The target is an endonuclease.

Target sequence: MATKKPKLELEKETRERIASFFRSSGYVVQQEVKNPYGRADIIIKEYLPSGELRVHIVEVKRRNDSNSLKESISQLRHYAMHYGSNTKLYFCTSDKSKLSEESKRIMQANPDILYKVF

Starting binder sequence: SEEEEDEALLRKYERELRRLEREEARLEASGDSSGAAAIALADVRAMRNDARFDLFLVRERMARR

Modelled complex:
């Protein structure tokens, strides 16, 4: 039986697993990157055949409540302003609970942000 | 059950990934160099990458149980 880990360490493990997946797929991956607009959990850089840069920005949260979503969306959008290029925005959570009605409305208002359960 | 839901998602994403990989292969083999063909190929590759990520996440979740 594995001992229960601190919640911060479980979140860090999730970030590491996601980062490792993208690295094994050949992408350049940075973690816990800070810029003047905020901090991003994971940044993945993909160079398209055209030479254009596409940036994937991933926020990892333990919860999927409306406050966590609002905070993450703000962080994702502010960080994305730094790049000004093609971006893909991801909210990844280990919370398998169904989204509340408010959380559903938030995600419906932000269809460009991909919701993932880990 | 959560196990049944995860297994269903696994099958869904595996099927979707296979479909997208076949579509990618068809577009690559077509030899069409038009701008429209390039956009279609990029779109299919983006969808393929999303399916790979979704599949990865489901597999990681199943492995943790």
């Amino acid at each position: 039986m594995a001992t229960k880990k601190p919640k911060l360490e479980l979140e860090k493990e999730t970030r590491e697993r996601i980062a490792s997946f993208f690295r094994s797929s050949g992408y350049v991956v940075q973690q816990e990157v800070k810029n003047p607009y905020g901090r991003a959990d994971i940044i993945i850089k993909e160079y398209l055949p055209s030479g254009e840069l596409r940036v994937h920005i991933v926020e990892v949260k333990r919860r999927n409540d409306s406050n966590s979503l609002k905070e993450s969306i703000s962080q994702l959008r502010h960080y994305a302003m730094h790049y000004g290029s093609n971006t893909k925005l991801y909210f990844c959570t280990s919370d398998k609970s169904k989204l509340s009605e408010e959380s559903k409305r938030i995600m419906q208002a932000n269809p460009d942000i991909l919701y993932k359960v880990f | 059950s959560e196990e049944e839901e995860d297994e269903a998602l696994l099958r869904k994403y595996e099927r979707e990934l296979r479909r997208l990989e076949r579509e990618e292969a068809r577009l690559e083999a077509s030899g069409d160099s038009s701008g429209a063909a390039a956009i279609a190929l990029a779109d299919v590759r983006a969808m393929r990458n999303d399916a790979r990520f979704d599949l990865f996440l489901v597999r990681e979740r199943m492995a943790r149980r």

Every structure here is computed, and every statement about binding is a prediction drawn from a modeled interface rather than a measurement.

What happens when the binder's alanine 51 goes to threonine and its arginine 65 to glutamine?

Predicted affinity rises, and this design becomes the current lead, carrying both changes forward. The starting binder has no reliable placement on the target. In the new model, neither Thr51 in the second helix nor Gln65 at the chain's end keeps a lasting contact with the target, so contacts do not explain the gain, and neither change can be credited alone.

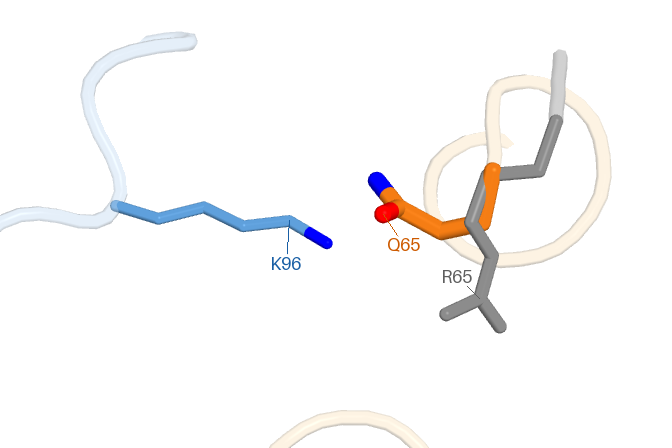
Arginine 65 to glutamine near the target's Lys96, with the old side chain in gray, the new one in orange and target residues in blue. Throughout, dashed lines are the polar contacts of just the one model drawn; the discussion ignores those that don't recur across predictions.

How does the lead respond to arginine 52 to valine together with arginine 61 to leucine?

It is predicted to bind far more weakly, and both changes are dropped. Both sites are in the second helix. Arg52 only grazes the target's Phe21, whereas Arg61 lies against Lys96, Val117 and Phe118 and hydrogen-bonds to the Val117 backbone. Leucine cannot make that bond, a plausible cost, but the variant has no dependable pose and the paired changes cannot be separated.

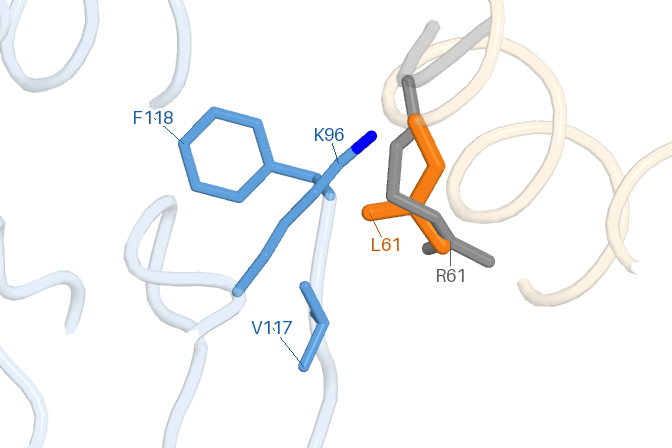
Arginine 61 to leucine, overlaid on the lead's pose, with the target's Lys96, Val117 and Phe118.

What about arginine 52 to methionine on its own?

Predicted affinity is lower, so Arg52 stays. The binder's placement becomes uncertain, which the arginine's slight contact with the target's Phe21 hardly explains. Its charge may matter within the binder itself, since methionine, like valine, removes it.

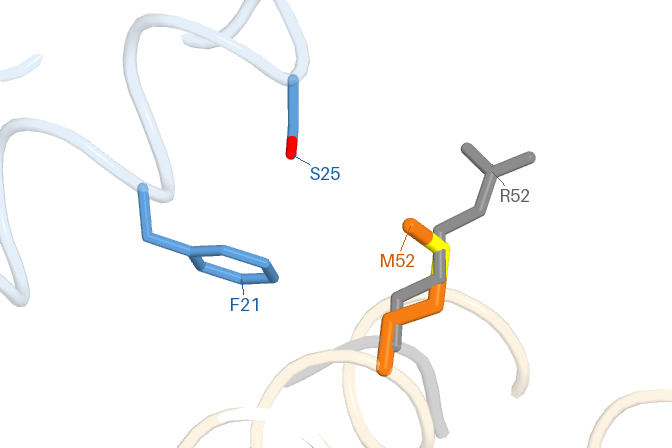
Arginine 52 to methionine beside the target's Phe21 and Ser25.

And arginine 61 to tyrosine?

This change is predicted to be very harmful and is not kept. Tyrosine removes a positive charge close to the target's Lys96, which might seem welcome, yet no clear pose remains. A rigid ring probably cannot reproduce the way arginine lies along Phe118 while donating a hydrogen bond to the Val117 backbone.

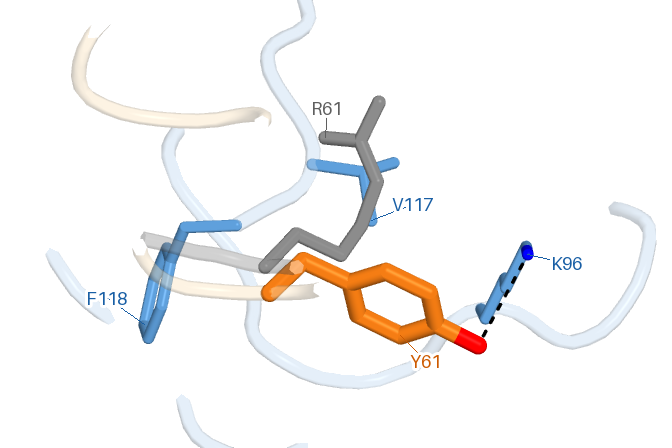
Arginine 61 to tyrosine with the target's Lys96, Val117 and Phe118.

What comes of pairing asparagine 49 to methionine with phenylalanine 53 to isoleucine?

The design is predicted to bind more weakly, leaving the lead as it is. In the lead's second helix, Asn49 hydrogen-bonds to the target's Tyr27, and Phe53 rests among Ile18, Phe21, Phe22 and Tyr90. Methionine gives up the polar amide, and isoleucine offers that hydrophobic patch less surface. Either change, or both, could account for the uncertain placement that follows.

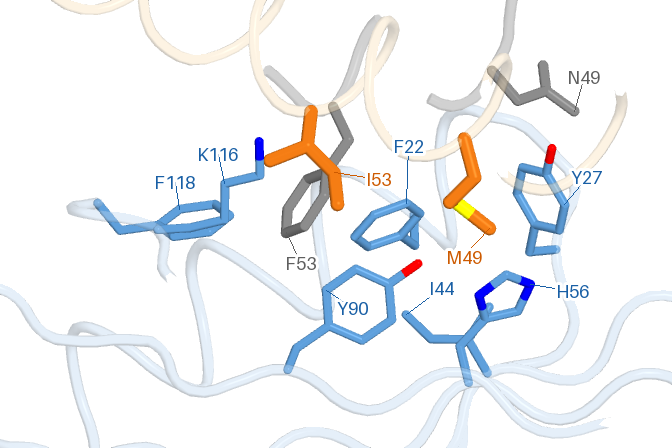
Asparagine 49 to methionine and phenylalanine 53 to isoleucine, with target residues including Phe22, Tyr27 and Tyr90.

How does arginine 61 to valine fare?

Predicted affinity falls sharply, the pose becomes unreliable, and Arg61 is retained. Valine is short, has no side-chain hydrogen-bond donor and suits helices less well. Taken with leucine and tyrosine, it suggests that the target's Val117 and Phe118 favor arginine's long reach and polar tip over hydrophobic surface alone.

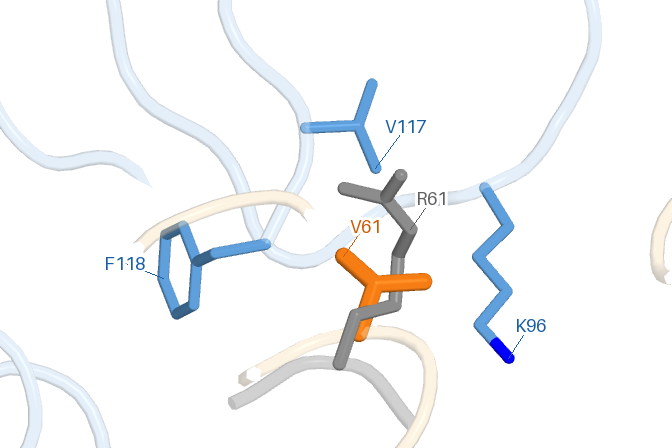
Arginine 61 to valine facing the target's Lys96, Val117 and Phe118.

What does alanine 42 to tryptophan do?

It is predicted to be harmful and is set aside. Ala42, early in the binder's second helix, sits against the target's Pro49. With tryptophan the model finds no settled placement, perhaps because a spot that fits a methyl group has no room for a large ring system.

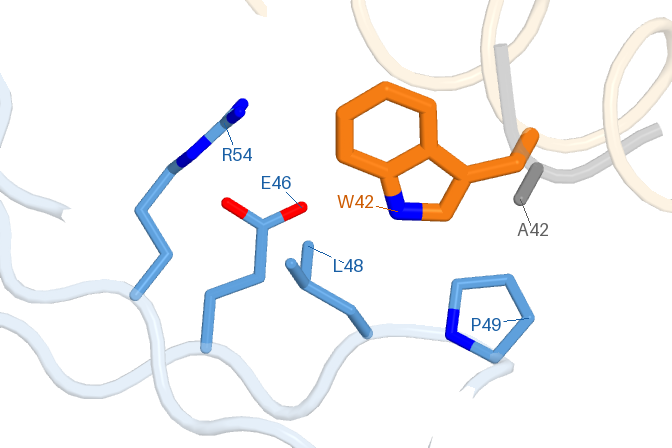
Alanine 42 to tryptophan near the target's Glu46, Leu48, Pro49 and Arg54.

What is the effect of glutamate 60 to alanine?

Predicted affinity is much lower, so the lead keeps Glu60. This residue, late in the second helix, forms a salt bridge with the target's Arg17. Alanine has neither the charge nor the reach to do so, and the loss of a clear pose suggests that the pairing helps position the helix.

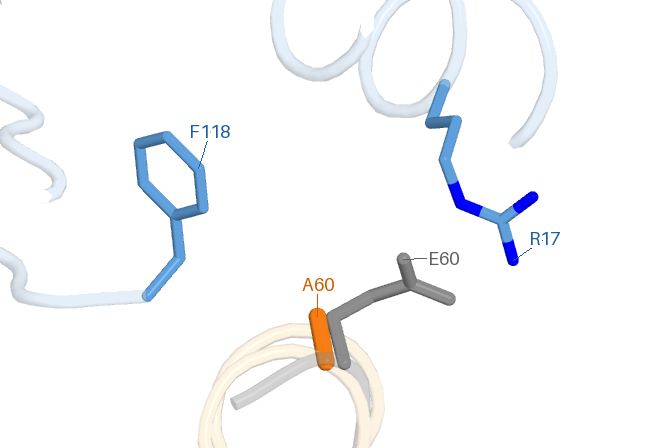
Glutamate 60 to alanine, overlaid on the lead's pose, with the target's Arg17 and Phe118.

How does the design behave with aspartate 54 to leucine?

It is predicted to bind much more weakly and is not adopted. Asp54, in the second helix, makes a salt bridge to Lys116 on a target strand. Leucine would put a hydrocarbon next to that positive charge in place of a partner, which may be why the complex can no longer be modeled with confidence.

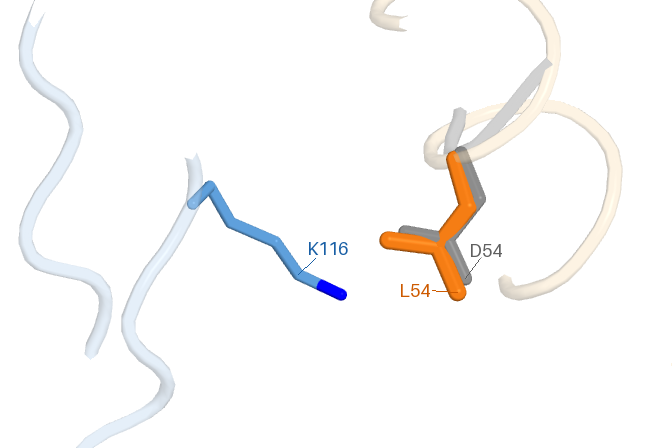
Aspartate 54 to leucine, overlaid on the lead's pose, beside the target's Lys116.

What follows from phenylalanine 56 to leucine?

Predicted affinity falls steeply, and Phe56 stays. Its ring extends from the second helix to cover Arg17, Ile18 and Phe21 on a target helix. Leucine is also hydrophobic, but the variant has no trustworthy pose, so the size and flat aromatic face of phenylalanine seem to matter here.

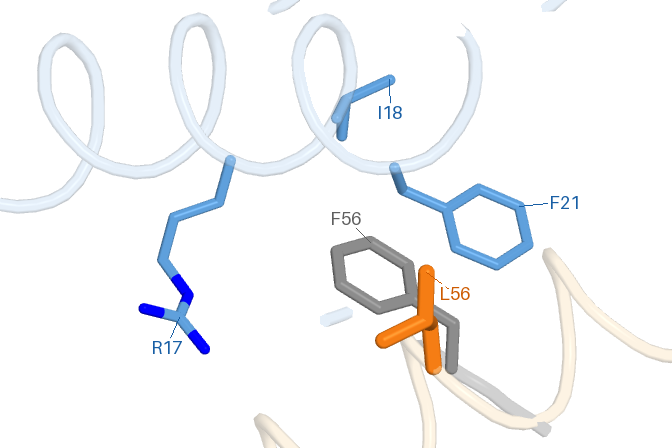
Phenylalanine 56 to leucine, overlaid on the lead's pose, against the target's Arg17, Ile18 and Phe21.

What if aspartate 50 goes to asparagine?

The change is predicted to be harmless but brings no clear gain, so Asp50 remains. In the second helix, aspartate forms a salt bridge with the target's Lys88, while the similarly shaped, neutral asparagine hydrogen-bonds to Lys116 instead. One polar contact appears to make up for the other.

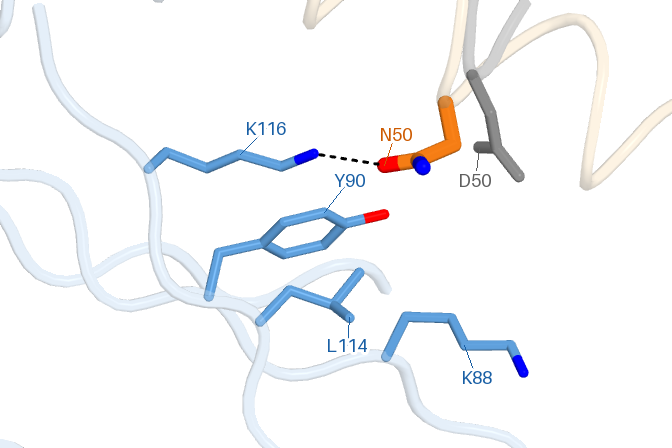
Aspartate 50 to asparagine among the target's Lys88, Tyr90, Leu114 and Lys116.

Where does alanine 46 to aspartate leave the design?

Predicted affinity is higher, and the design with Asp46 becomes the current lead. Ala46, in the second helix, only brushes the target's Arg54, but aspartate forms a salt bridge with it. Turning a marginal contact into a charge pair is the likely source of the gain.

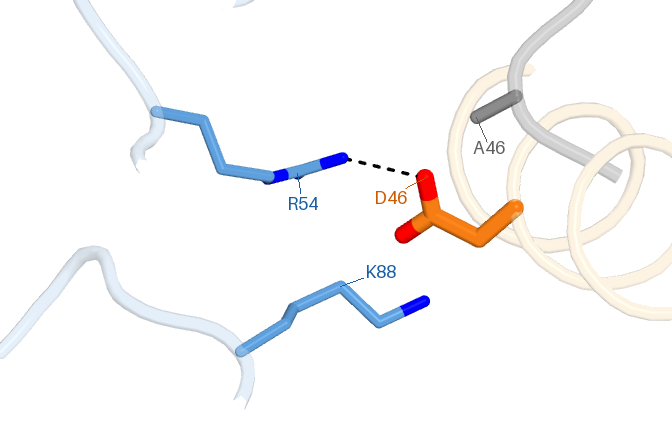
Alanine 46 to aspartate with the target's Arg54 and Lys88.

How does this lead take glutamate 60 to arginine?

The change is predicted to be very harmful and is discarded. Glu60 pairs with the target's Arg17 and, in this lead, also leans on Phe118. Arginine would set one positive charge against another, and no reliable pose emerges. Since alanine also fares badly, the missing salt bridge may be explanation enough, even without repulsion.

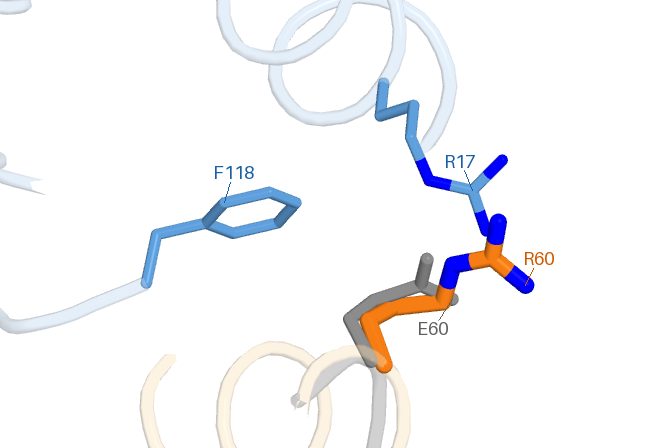
Glutamate 60 to arginine, overlaid on the lead's pose, with the target's Arg17 and Phe118.

What about glutamate 28 to arginine?

Predicted affinity is about the same, and the lead keeps Glu28. The position is in the binder's first helix, where neither side chain holds a contact with the target. Reversing a charge seems to matter little this far from the interface.

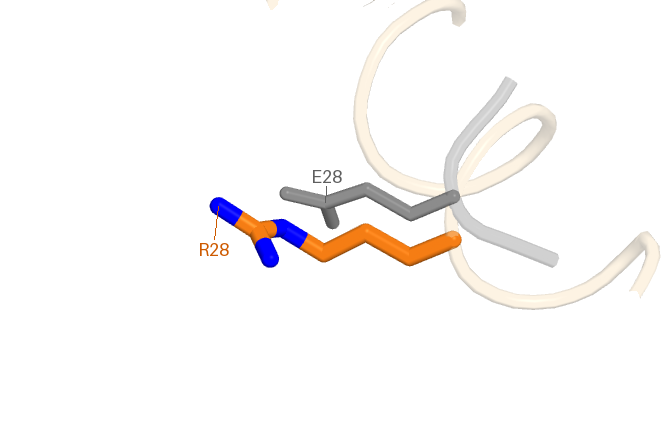
Glutamate 28 to arginine, with no target residue close enough to draw.

What does phenylalanine 53 to proline bring?

The binder is predicted to bind far more weakly, so Phe53 stays. In the current lead its ring nestles among the target's Ile18, Phe21, Phe22, Tyr90, Cys92 and Lys116. Proline removes that ring and also tends to kink a helix, as it lacks a backbone amide hydrogen. Lost packing and a distorted helix could both contribute to the lack of a clear pose.

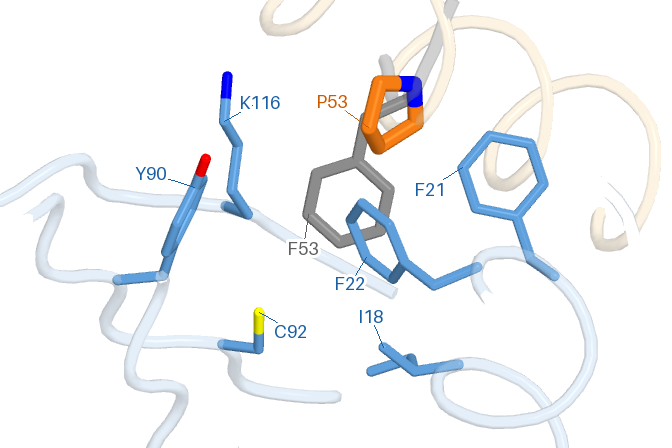
Phenylalanine 53 to proline, overlaid on the lead's pose, with the target's Ile18, Phe21, Phe22, Tyr90, Cys92 and Lys116.

How does methionine 62 to leucine turn out?

It is predicted to be helpful, and Leu62 is carried into a new lead. Neither residue makes a persistent contact with the target, so the contacts offer no explanation. Leucine might steady the end of the second helix, but that is conjecture.

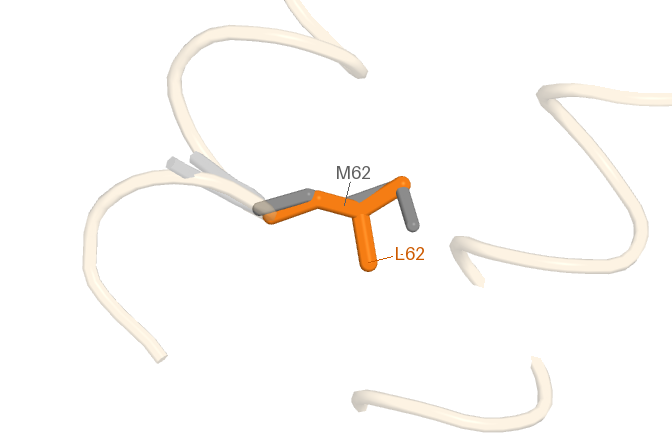
Methionine 62 to leucine, with no target residue within drawing range.

What happens with arginine 64 to isoleucine?

Predicted affinity falls, and Arg64 is retained. From the end of the second helix, arginine lies against the target's terminal Phe118 and hydrogen-bonds to its backbone. Isoleucine keeps no regular contact with the target, probably because it is too short and has no polar tip.

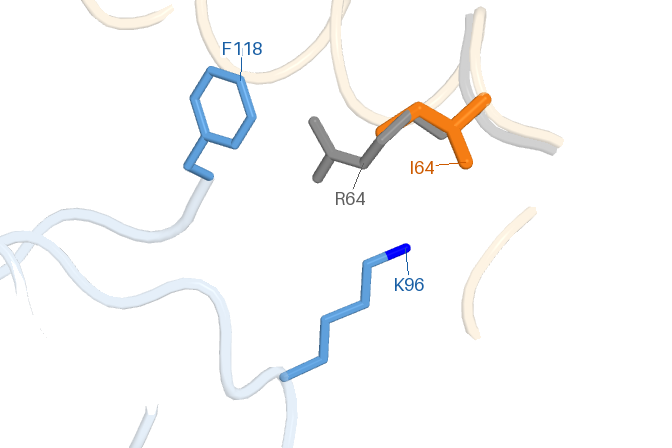
Arginine 64 to isoleucine near the target's Lys96 and Phe118.

Which design comes out best overall?

It is the one combining alanine 46 to aspartate, alanine 51 to threonine, methionine 62 to leucine and arginine 65 to glutamine. It is predicted to bind far more tightly than the start, and its interface is modeled with confidence.

Final binder sequence: SEEEEDEALLRKYERELRRLEREEARLEASGDSSGAAAIALADVRDMRNDTRFDLFLVRERLARQ

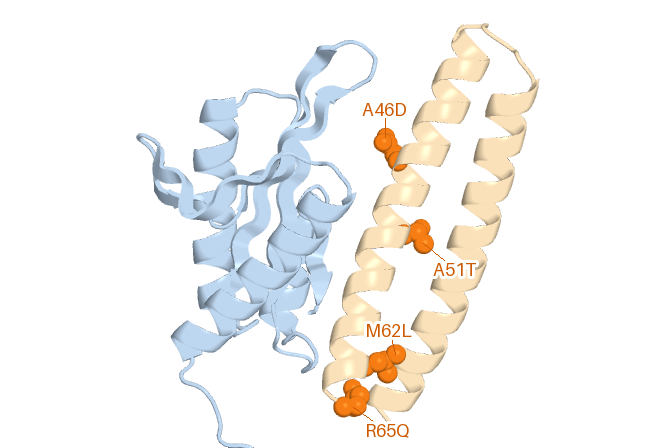
The final complex, with the target in pale blue, the binder in pale orange and the side chains that differ from the start as orange spheres.

So what does this target want from a binder?

The predictions favor a helix with an aromatic center and polar partners around it. The binder's Phe53 and Phe56 cover the patch around the target's Ile18 and Phe21, and Leu57 adds packing against Lys116 and Phe118. Acidic side chains suit the surrounding positive charges: the binder's Asp46 meets Arg54, despite the target's nearby Glu46, while Asp54 meets Lys116 and Glu60 meets Arg17. Position 50 accepts aspartate or asparagine, and Asn49 hydrogen-bonds to the target's Tyr27, though it is never changed alone. Arginine is favored at binder positions 61 and 64, where it both packs on the target's last residues and hydrogen-bonds to their backbone.

The predictions argue against shrinking the aromatic residues, putting proline in the binding helix, placing a bulky residue at 42, removing the acid at 54 or 60, and trading the arginines at 52, 61 or 64 for hydrophobic side chains.